Biochemist: What is the target, and where is the antibody meant to sit?

Structural biologist: It is an HPt domain-containing protein from Alphaproteobacteria, possibly just one domain of it. The site is a mostly helical surface mixing hydrophobic and polar side chains. All structures and binding effects here are computed, not measured.

Biochemist: The target sequence is: MGGPASRMLTPEAYRKANAALEEVIPPIDDEVRRLLQELQDALQAKQAGGRDVMWNNAHEIRGLAGTVRKVTLGQAANLICHYLNDTAADFIPDQGVMQTIVVVAHQALREDADTDPMIKVLVQDGARAVLAQRHREGRD

The starting antibody Fv is: VH: QVKLVQSGAEVKKPGASVKVSCKASGYTSTFSIVAWVRQAPGQGLEWIGEILTNHGVTNYAQKFQGRATMTADTSTSTVYMELSSLRSEDTAVYYCARQVNLLIGPNVWGQGTTVTVSS VL: DIQMTQSPSSLSASVGDRVTITCQASQDINLYLNWYQQKPGKAPKLLIYYTNKLQSGVPSRFSGSGSGTDYTFTISSLQPEDIATYYCQQTYKSSKTFGGGTKVEIK

This is the structural model for those sequences.
Amino acid sequence: MGGPASRMLTPEAYRKANAALEEVIPPIDDEVRRLLQELQDALQAKQAGGRDVMWNNAHEIRGLAGTVRKVTLGQAANLICHYLNDTAADFIPDQGVMQTIVVVAHQALREDADTDPMIKVLVQDGARAVLAQRHREGRD
Amino acid sequence: QVKLVQSGAEVKKPGASVKVSCKASGYTSTFSIVAWVRQAPGQGLEWIGEILTNHGVTNYAQKFQGRATMTADTSTSTVYMELSSLRSEDTAVYYCARQVNLLIGPNVWGQGTTVTVSS
Amino acid sequence: DIQMTQSPSSLSASVGDRVTITCQASQDINLYLNWYQQKPGKAPKLLIYYTNKLQSGVPSRFSGSGSGTDYTFTISSLQPEDIATYYCQQTYKSSKTFGGGTKVEIK
Repeated sequence: MGGPASRMLTPEAYRKANAALEEVIPPIDDEVRRLLQELQDALQAKQAGGRDVMWNNAHEIRGLAGTVRKVTLGQAANLICHYLNDTAADFIPDQGVMQTIVVVAHQALREDADTDPMIKVLVQDGARAVLAQRHREGRD
Repeated sequence: QVKLVQSGAEVKKPGASVKVSCKASGYTSTFSIVAWVRQAPGQGLEWIGEILTNHGVTNYAQKFQGRATMTADTSTSTVYMELSSLRSEDTAVYYCARQVNLLIGPNVWGQGTTVTVSS
Repeated sequence: DIQMTQSPSSLSASVGDRVTITCQASQDINLYLNWYQQKPGKAPKLLIYYTNKLQSGVPSRFSGSGSGTDYTFTISSLQPEDIATYYCQQTYKSSKTFGGGTKVEIK
């Protein structure tokens, strides 16, 4: 006999842990949507300080995605952070590239997004778009 | 400016297949989603599925899994929807609709293609 | 698939009236809901996306609200050109189902 059976989690204990997580996911999803909306507003406003709003909101979304185990949401948020890294505070990002990733982030909040092959491809497209755009902007 | 032009009306017998085309001008974005929606006479809108045109990746409504097939030919900016094993209840107007932004939803619609299935 | 129940199936109202249409999802759809207008013989037209965002060029008398499973579409002051059938659509799941539609007529 291996270790004490009392240290192993039962199927019911795993289900209870998952149910507790599900109770906090809706408030976190609401916060992610709010942060994404603020990010989109800053993107469209094209004003000084907008880069910081976009980066800070993406950074916060990346942390929240880890908490609720939403892999593609975390990937999308990370792409936004990566695109904006090494830019000046008054940087105005490319609208098309940013909107592409923001849309992926919204889709990543959908039920079963982490297993949806369309979302997976969209994340990959976003990653390629960020790399290409950073290169066009002279950042490696 | 994106514009969608669909193929002409079709009359089919039960058991046959139909392939509707949807040709777009201005496929210049990095990606485009084309949805297919049908409407039987006097009925509401019914979502069939969608295709990500640059990759050919598809999602179908459960009702149409195994019967509907969507493809894209990027060289001609044309998307196709094929529906097999036709029945009279497949009589409908079939619309293609394009969205360039997944958040906004389809904002450019084709004119519709009438498919009539009769014995 | 998520079922979308739209109410009422039809209504008649006078020009200038406030018109309200509801849509109920079989599960929480987290604001991923669109509203469409369709006039006879025409393709549908997107009016509202993401619950309450107006599509470009859509008059401000159209609005949307809601959360969770319950969503509302409002025409604040009905105009003669608003005679149409209106549809909700959820976009939360990959299978993006429509509601059954609401036919709006003028008395």

I'll mark heavy-chain residues H: and light-chain residues L:, leaving target residues unprefixed and numbering each chain sequentially. What does H:N101L/L:S94E do?

Structural biologist: Predicted affinity decreases sharply. In the starting design, H:Asn101 in CDR-H3 rests against Val103, and L:Ser94 in CDR-L3 grazes Arg110 and Asp116. Glutamate near Asp116 could be repelled, but the variant cannot be placed reliably, so the cause is uncertain.

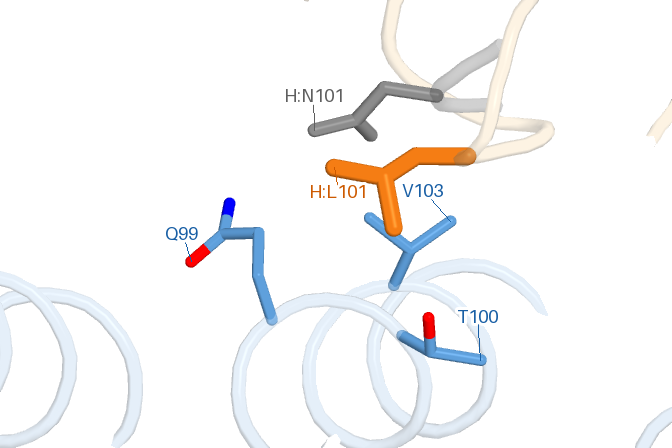
H:N101L near Gln99, Thr100 and Val103, with the old side chain gray, the new one orange and target residues blue. Dashes in these pictures mark polar contacts in a single prediction; the description keeps to bonds found in a majority of the models.

Biochemist: And L:Q27S/L:S94A?

Structural biologist: Predicted affinity is essentially unchanged. Shortening L:Gln27 in CDR-L1 removes its hydrogen bond to Glu111, while the backbone of L:Ala94 gains one to Asp112. These may offset each other. The start remains the working design.

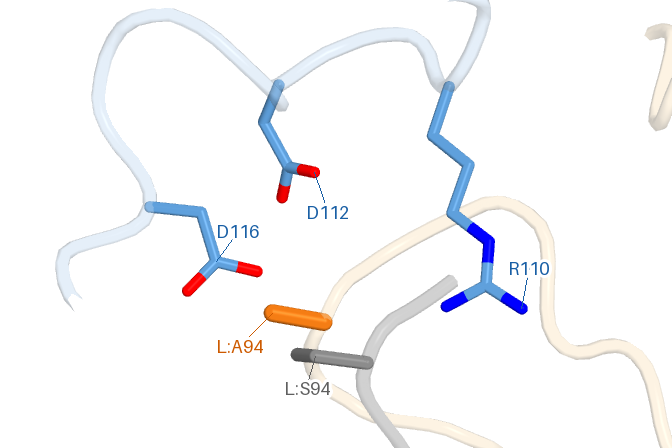
L:S94A beside Arg110, Asp112 and Asp116.

Biochemist: What about L:Y32L/L:Y92L?

Structural biologist: There is a large decrease in predicted affinity. L:Tyr32 hydrogen-bonded to the His106 backbone and touched Leu109, while L:Tyr92 lay against Arg110 and Glu111. Losing both rings may remove too much support, though no dependable model shows this.

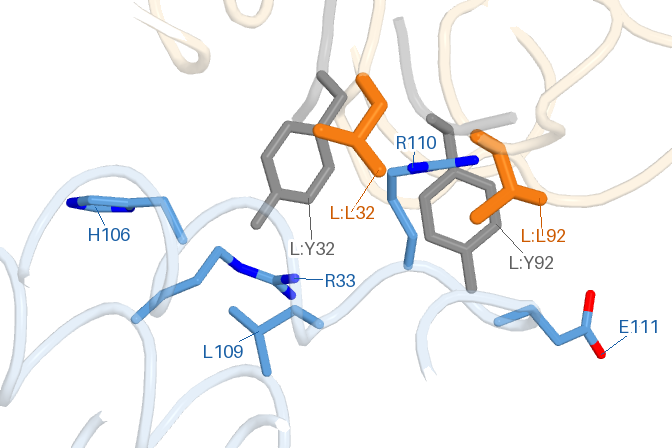
L:Y92L and L:Y32L with Arg33, His106, Leu109, Arg110 and Glu111.

Biochemist: How does H:N59D/L:Y92F fare?

Structural biologist: Predicted affinity decreases steeply, and the placement is unresolved. H:Asn59 in CDR-H2 skirted Asp116, where another negative charge could be unwelcome. Phenylalanine keeps the ring of L:Tyr92 but drops its hydroxyl. Either could matter.

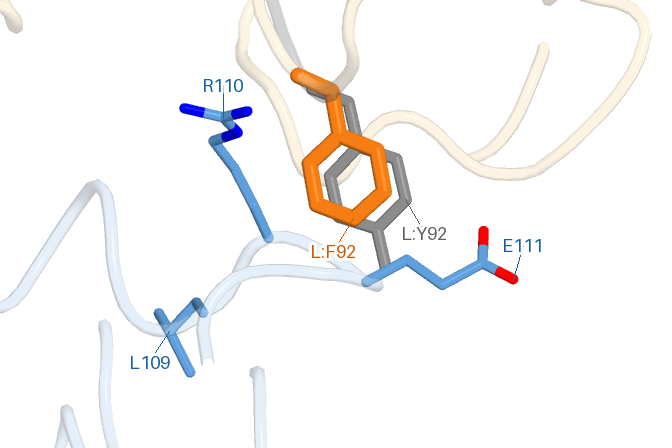
L:Y92F next to Leu109, Arg110 and Glu111.

Biochemist: And H:E50V/H:T58W, around CDR-H2?

Structural biologist: Predicted affinity decreases. H:Glu50 leaned on Met118, which H:Thr58 only brushed. Hydrophobic replacements might seem to suit methionine, but these also change shape considerably and yield no trustworthy complex.

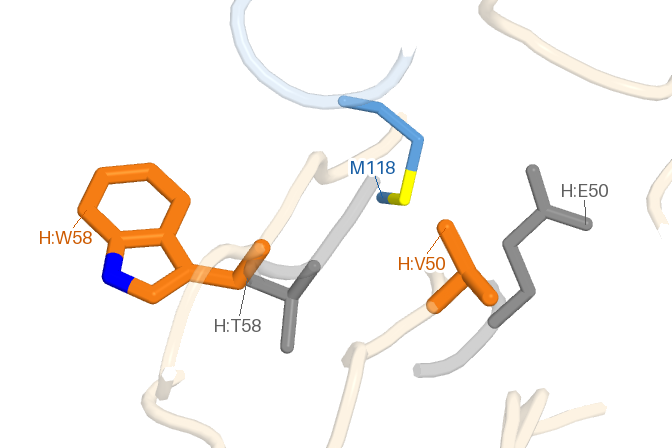
H:E50V and H:T58W near Met118.

Biochemist: What happens with H:P106L/L:N30S?

Structural biologist: Predicted affinity increases, making this the working design. The contacts don't explain why. H:Leu106, like the proline, makes no lasting target contact, and L:Ser30 only grazes Arg33, where asparagine packed and made a backbone hydrogen bond. Altered loop conformation is one possibility.

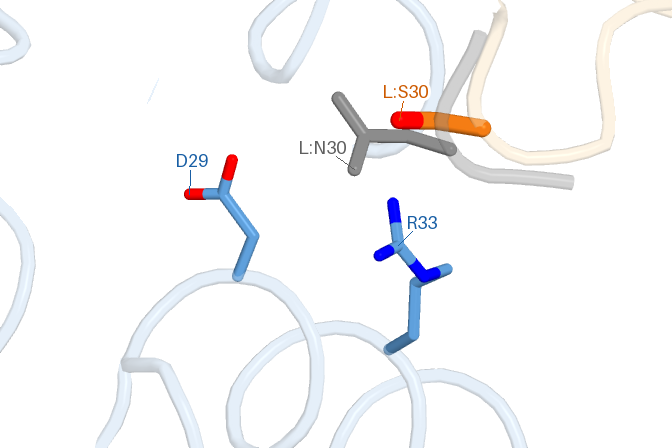
L:N30S beside Asp29 and Arg33.

Biochemist: On that background, what does L:K53N/L:K93S do?

Structural biologist: It brings a decrease in predicted affinity. Position L:53 in CDR-L2 loses a faint contact with Gln37, while L:Ser93 keeps the backbone hydrogen bond to Arg110 and L:Tyr92 gains one. Two positive charges disappear, but the contacts offer no clear explanation.

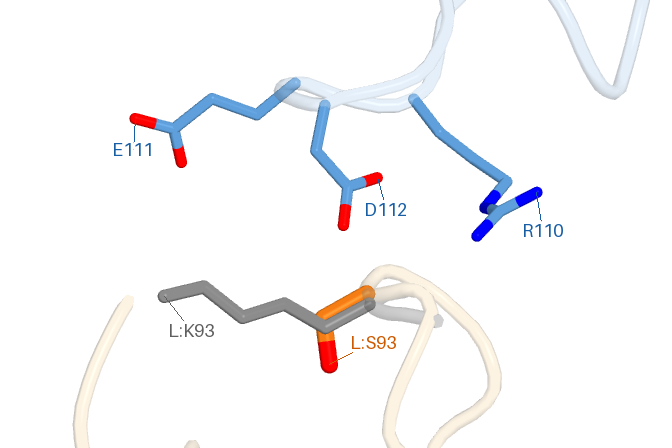
L:K93S with Arg110, Glu111 and Asp112.

Biochemist: And H:L52F/H:N101L?

Structural biologist: Predicted affinity decreases greatly, with no credible binding geometry. H:Leu52 nestled against Met118, Val121 and Leu122, where a rigid ring might not fit. However, H:N101L, beside Val103, also featured in an earlier large decrease.

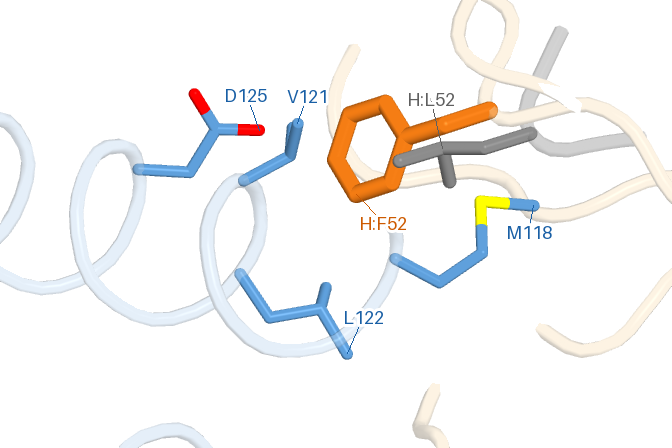
H:L52F among Met118, Val121, Leu122 and Asp125.

Biochemist: What about H:L102F/H:L103F in CDR-H3?

Structural biologist: A large decrease is predicted for affinity. H:Leu102 touched Gln107 and Leu122, and H:Leu103 touched Val103 and His106. Two phenylalanines may overcrowd this surface, though their arrangement cannot be established.

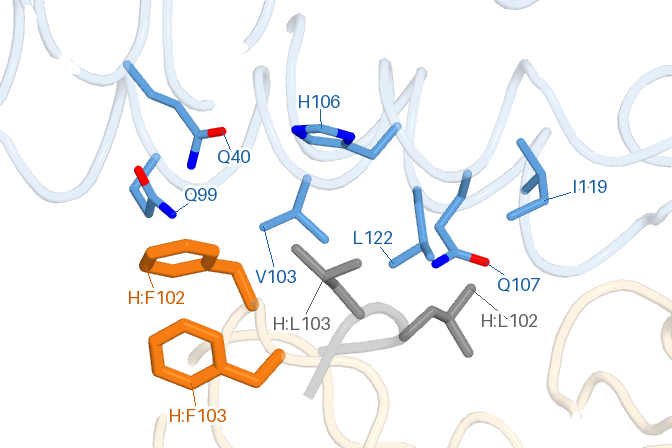
H:L102F and H:L103F laid onto the earlier pose, near Val103, His106, Gln107 and Leu122.

Biochemist: How about H:H55N/H:V57P?

Structural biologist: Predicted affinity decreases. H:His55 touched Val121 and hydrogen-bonded to Asp125, and the shorter asparagine does neither. H:Pro57 keeps valine's contacts with Pro117 and Met118 and adds Val121, so losing the histidine seems the likelier cost.

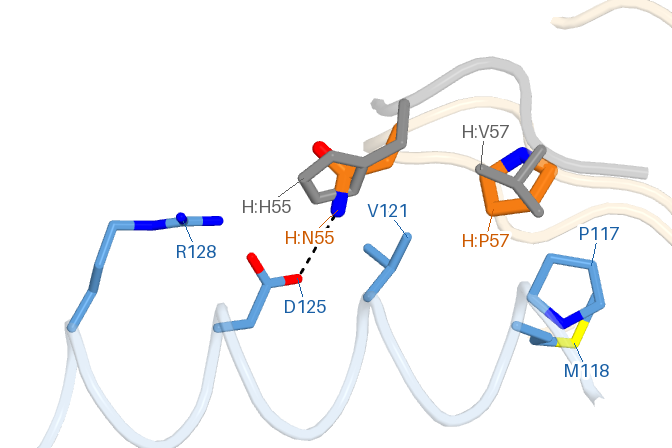
H:V57P and H:H55N with Pro117, Met118, Val121, Asp125 and Arg128.

Biochemist: And H:E50L/H:N101L/L:Y92S/L:S94D?

Structural biologist: Predicted affinity decreases heavily, and the model settles on no clear placement. The mutations disturb contacts with Met118 and Val103 and remove the ring beside Arg110. They also put aspartate where L:Ser94 hydrogen-bonded to Asp112, inviting repulsion. Their effects cannot be separated.

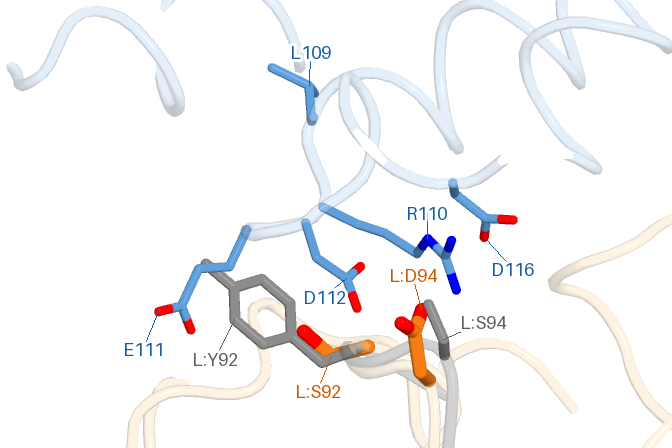
L:S94D and L:Y92S laid onto the earlier pose, near Arg110, Glu111, Asp112 and Asp116.

Biochemist: What does H:T58K/L:Y32L/L:K53N/L:K93S give?

Structural biologist: A large increase in predicted affinity, and a new working design. The antibody shifts on the target. L:Leu32 gives up tyrosine's hydrogen bond to the His106 backbone and fits against Val103, His106 and Gln107. L:Asn53 now hydrogen-bonds to Gln44, L:Ser93 loses its backbone bond to Arg110, and H:Lys58 stays peripheral.

All three light-chain mutations appeared earlier in designs with lower predicted affinity. Their value probably depends on the combination and the shifted pose.

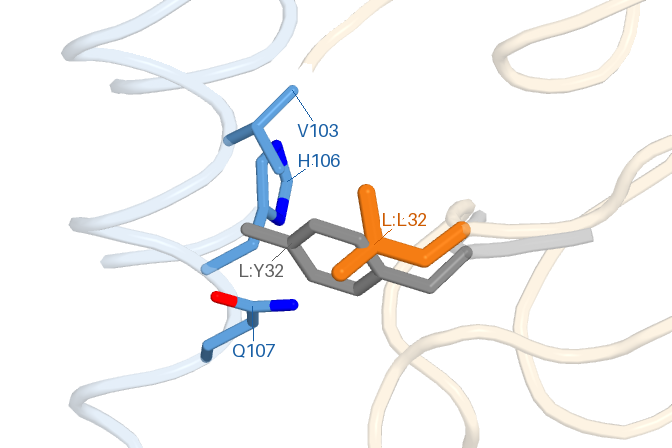
L:Y32L with Val103, His106 and Gln107, the old binder laid onto the new pose.

Biochemist: And H:L52R/L:S93A from there?

Structural biologist: Predicted affinity increases, so both are carried forward. H:Arg52 gives up leucine's contact with Val121 but still lies against Met118, and it forms a salt bridge with Asp125. Arginine's long hydrocarbon stem and charged tip suit this boundary between hydrophobic and acidic surface. H:His55 also gains a hydrogen bond to Arg128. L:Ala93 remains marginal at Arg110, so the arginine is the more plausible contributor.

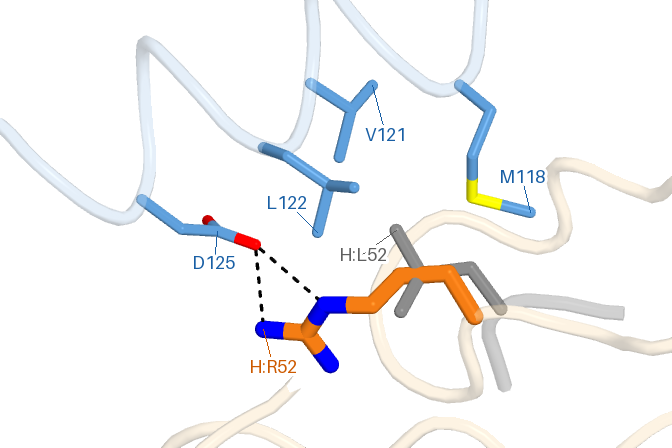
H:L52R with Met118, Val121, Leu122 and Asp125.

Biochemist: What about H:R52L/L:L32A?

Structural biologist: Predicted affinity decreases sharply. Leucine at H:52 regains Val121 but forfeits the salt bridge, and L:Ala32 is too short to reach Val103 and His106. The hydrogen bonds from H:His55 to Arg128 and from L:Ser30 to His106 vanish too. Both mutations probably contribute.

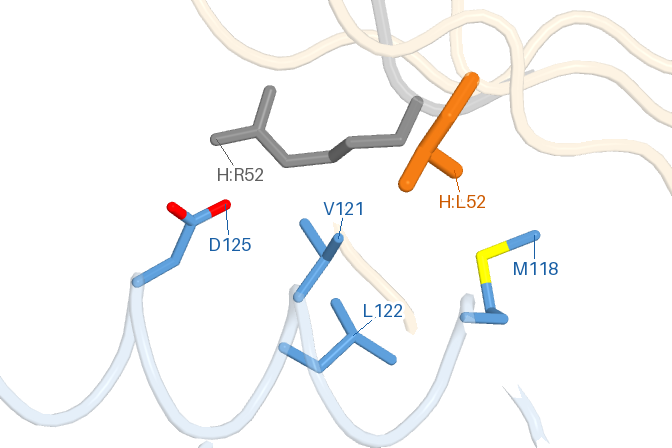
H:R52L beside Met118, Val121, Leu122 and Asp125.

Biochemist: And H:L102Y/L:L31K/L:Y92K/L:S94H?

Structural biologist: The decrease in predicted affinity is large, and the complex is poorly defined. H:Leu102 bonded to Thr100 through its backbone, L:Leu31 touched Gln37 and His106, and L:Tyr92 spanned His106, Gln107 and Arg110. Lysine at L:92 sacrifices that ring and could repel Arg110, but it is only one of four changes.

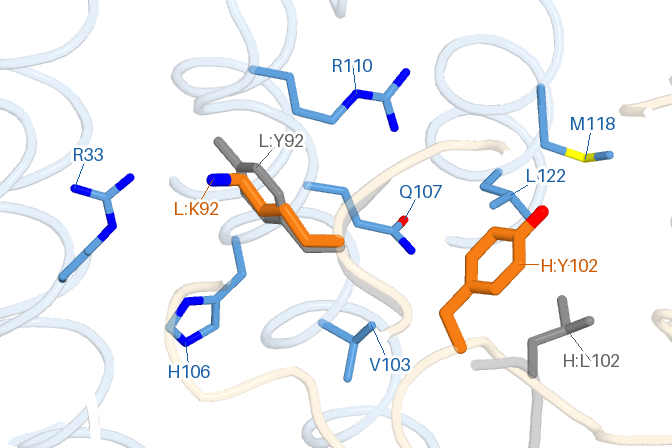
L:Y92K and H:L102Y laid onto the earlier pose, near Val103, His106, Gln107, Arg110 and Leu122.

Biochemist: How does L:S30L/L:Y50W fare?

Structural biologist: Predicted affinity decreases substantially. L:Ser30 hydrogen-bonded to Arg33 and His106, whereas leucine merely rests on Arg33 and Leu109. In CDR-L2, L:Trp50 adds contacts with Gln99 and Val103 but loses tyrosine's hydrogen bond to His106. Extra packing apparently cannot replace those polar interactions.

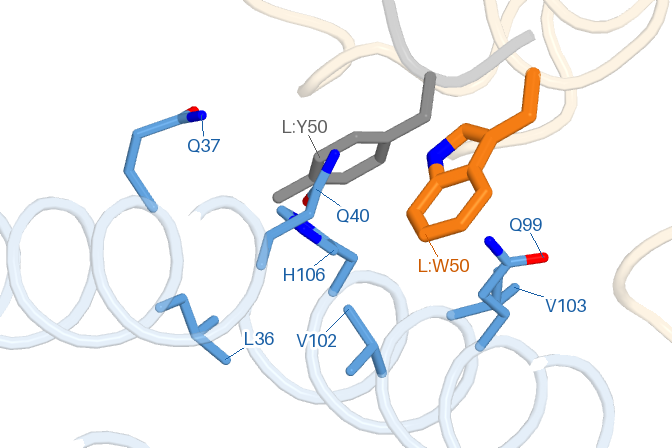
L:Y50W with Gln40, Gln99, Val102, Val103 and His106.

Biochemist: And L:Y50F/L:Y92R?

Structural biologist: Predicted affinity decreases steeply. Phenylalanine lacks the hydroxyl that L:Tyr50 offered His106, and arginine replaces the ring beside Arg110 with a like charge. Both are plausible costs, but the modelled placement is too uncertain to tell.

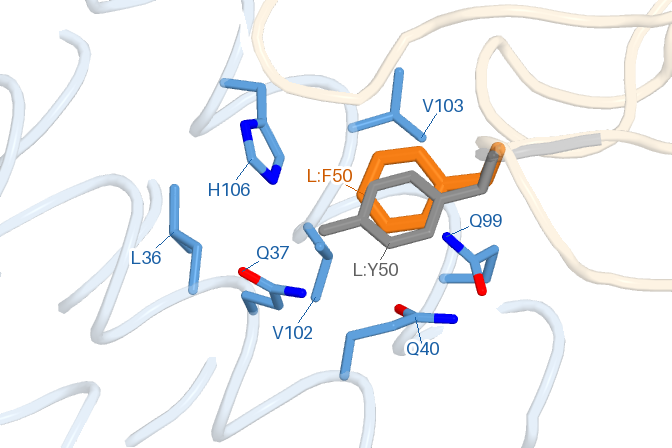
L:Y50F laid onto the earlier pose, near Gln40, Val102, Val103 and His106.

Biochemist: Which design comes out best overall?

Structural biologist: The one reached with H:L52R/L:S93A. Relative to the start, it carries H:L52R/H:T58K/H:P106L/L:N30S/L:Y32L/L:K53N/L:K93A, with a large increase in predicted affinity and a confidently modelled interface.

Its sequence is: VH: QVKLVQSGAEVKKPGASVKVSCKASGYTSTFSIVAWVRQAPGQGLEWIGEIRTNHGVKNYAQKFQGRATMTADTSTSTVYMELSSLRSEDTAVYYCARQVNLLIGLNVWGQGTTVTVSS VL: DIQMTQSPSSLSASVGDRVTITCQASQDISLLLNWYQQKPGKAPKLLIYYTNNLQSGVPSRFSGSGSGTDYTFTISSLQPEDIATYYCQQTYASSKTFGGGTKVEIK

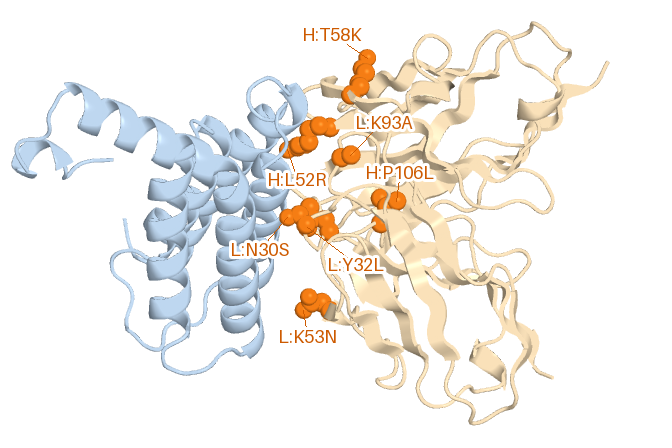
The final complex, with the target pale blue, the binder pale orange and side chains that differ from the start as orange spheres.

Biochemist: So what does this target want from a binder?

Structural biologist: The predictions favor a heavy chain that covers Pro117, Met118, Val121 and Leu122, using H:Ile33, H:Glu50, H:Val57 and H:Leu103. At the edge of that patch, they favor arginine at H:52 for Asp125 and histidine at H:55 for Arg128.

The light chain surrounds His106. There the predictions favor a small polar residue at L:30, leucine at L:32 against Val103, and tyrosines at L:50 and L:92 for both packing and hydrogen bonds. Asparagine at L:53 reaches Gln44.

They disfavor aromatic replacements for the CDR-H3 leucines, leucine at H:101, acidic residues at L:94, trading the hydrogen bonds to His106 for bulk, and replacing L:Tyr92. Every design changed several residues at once, so these preferences are inferences from combinations.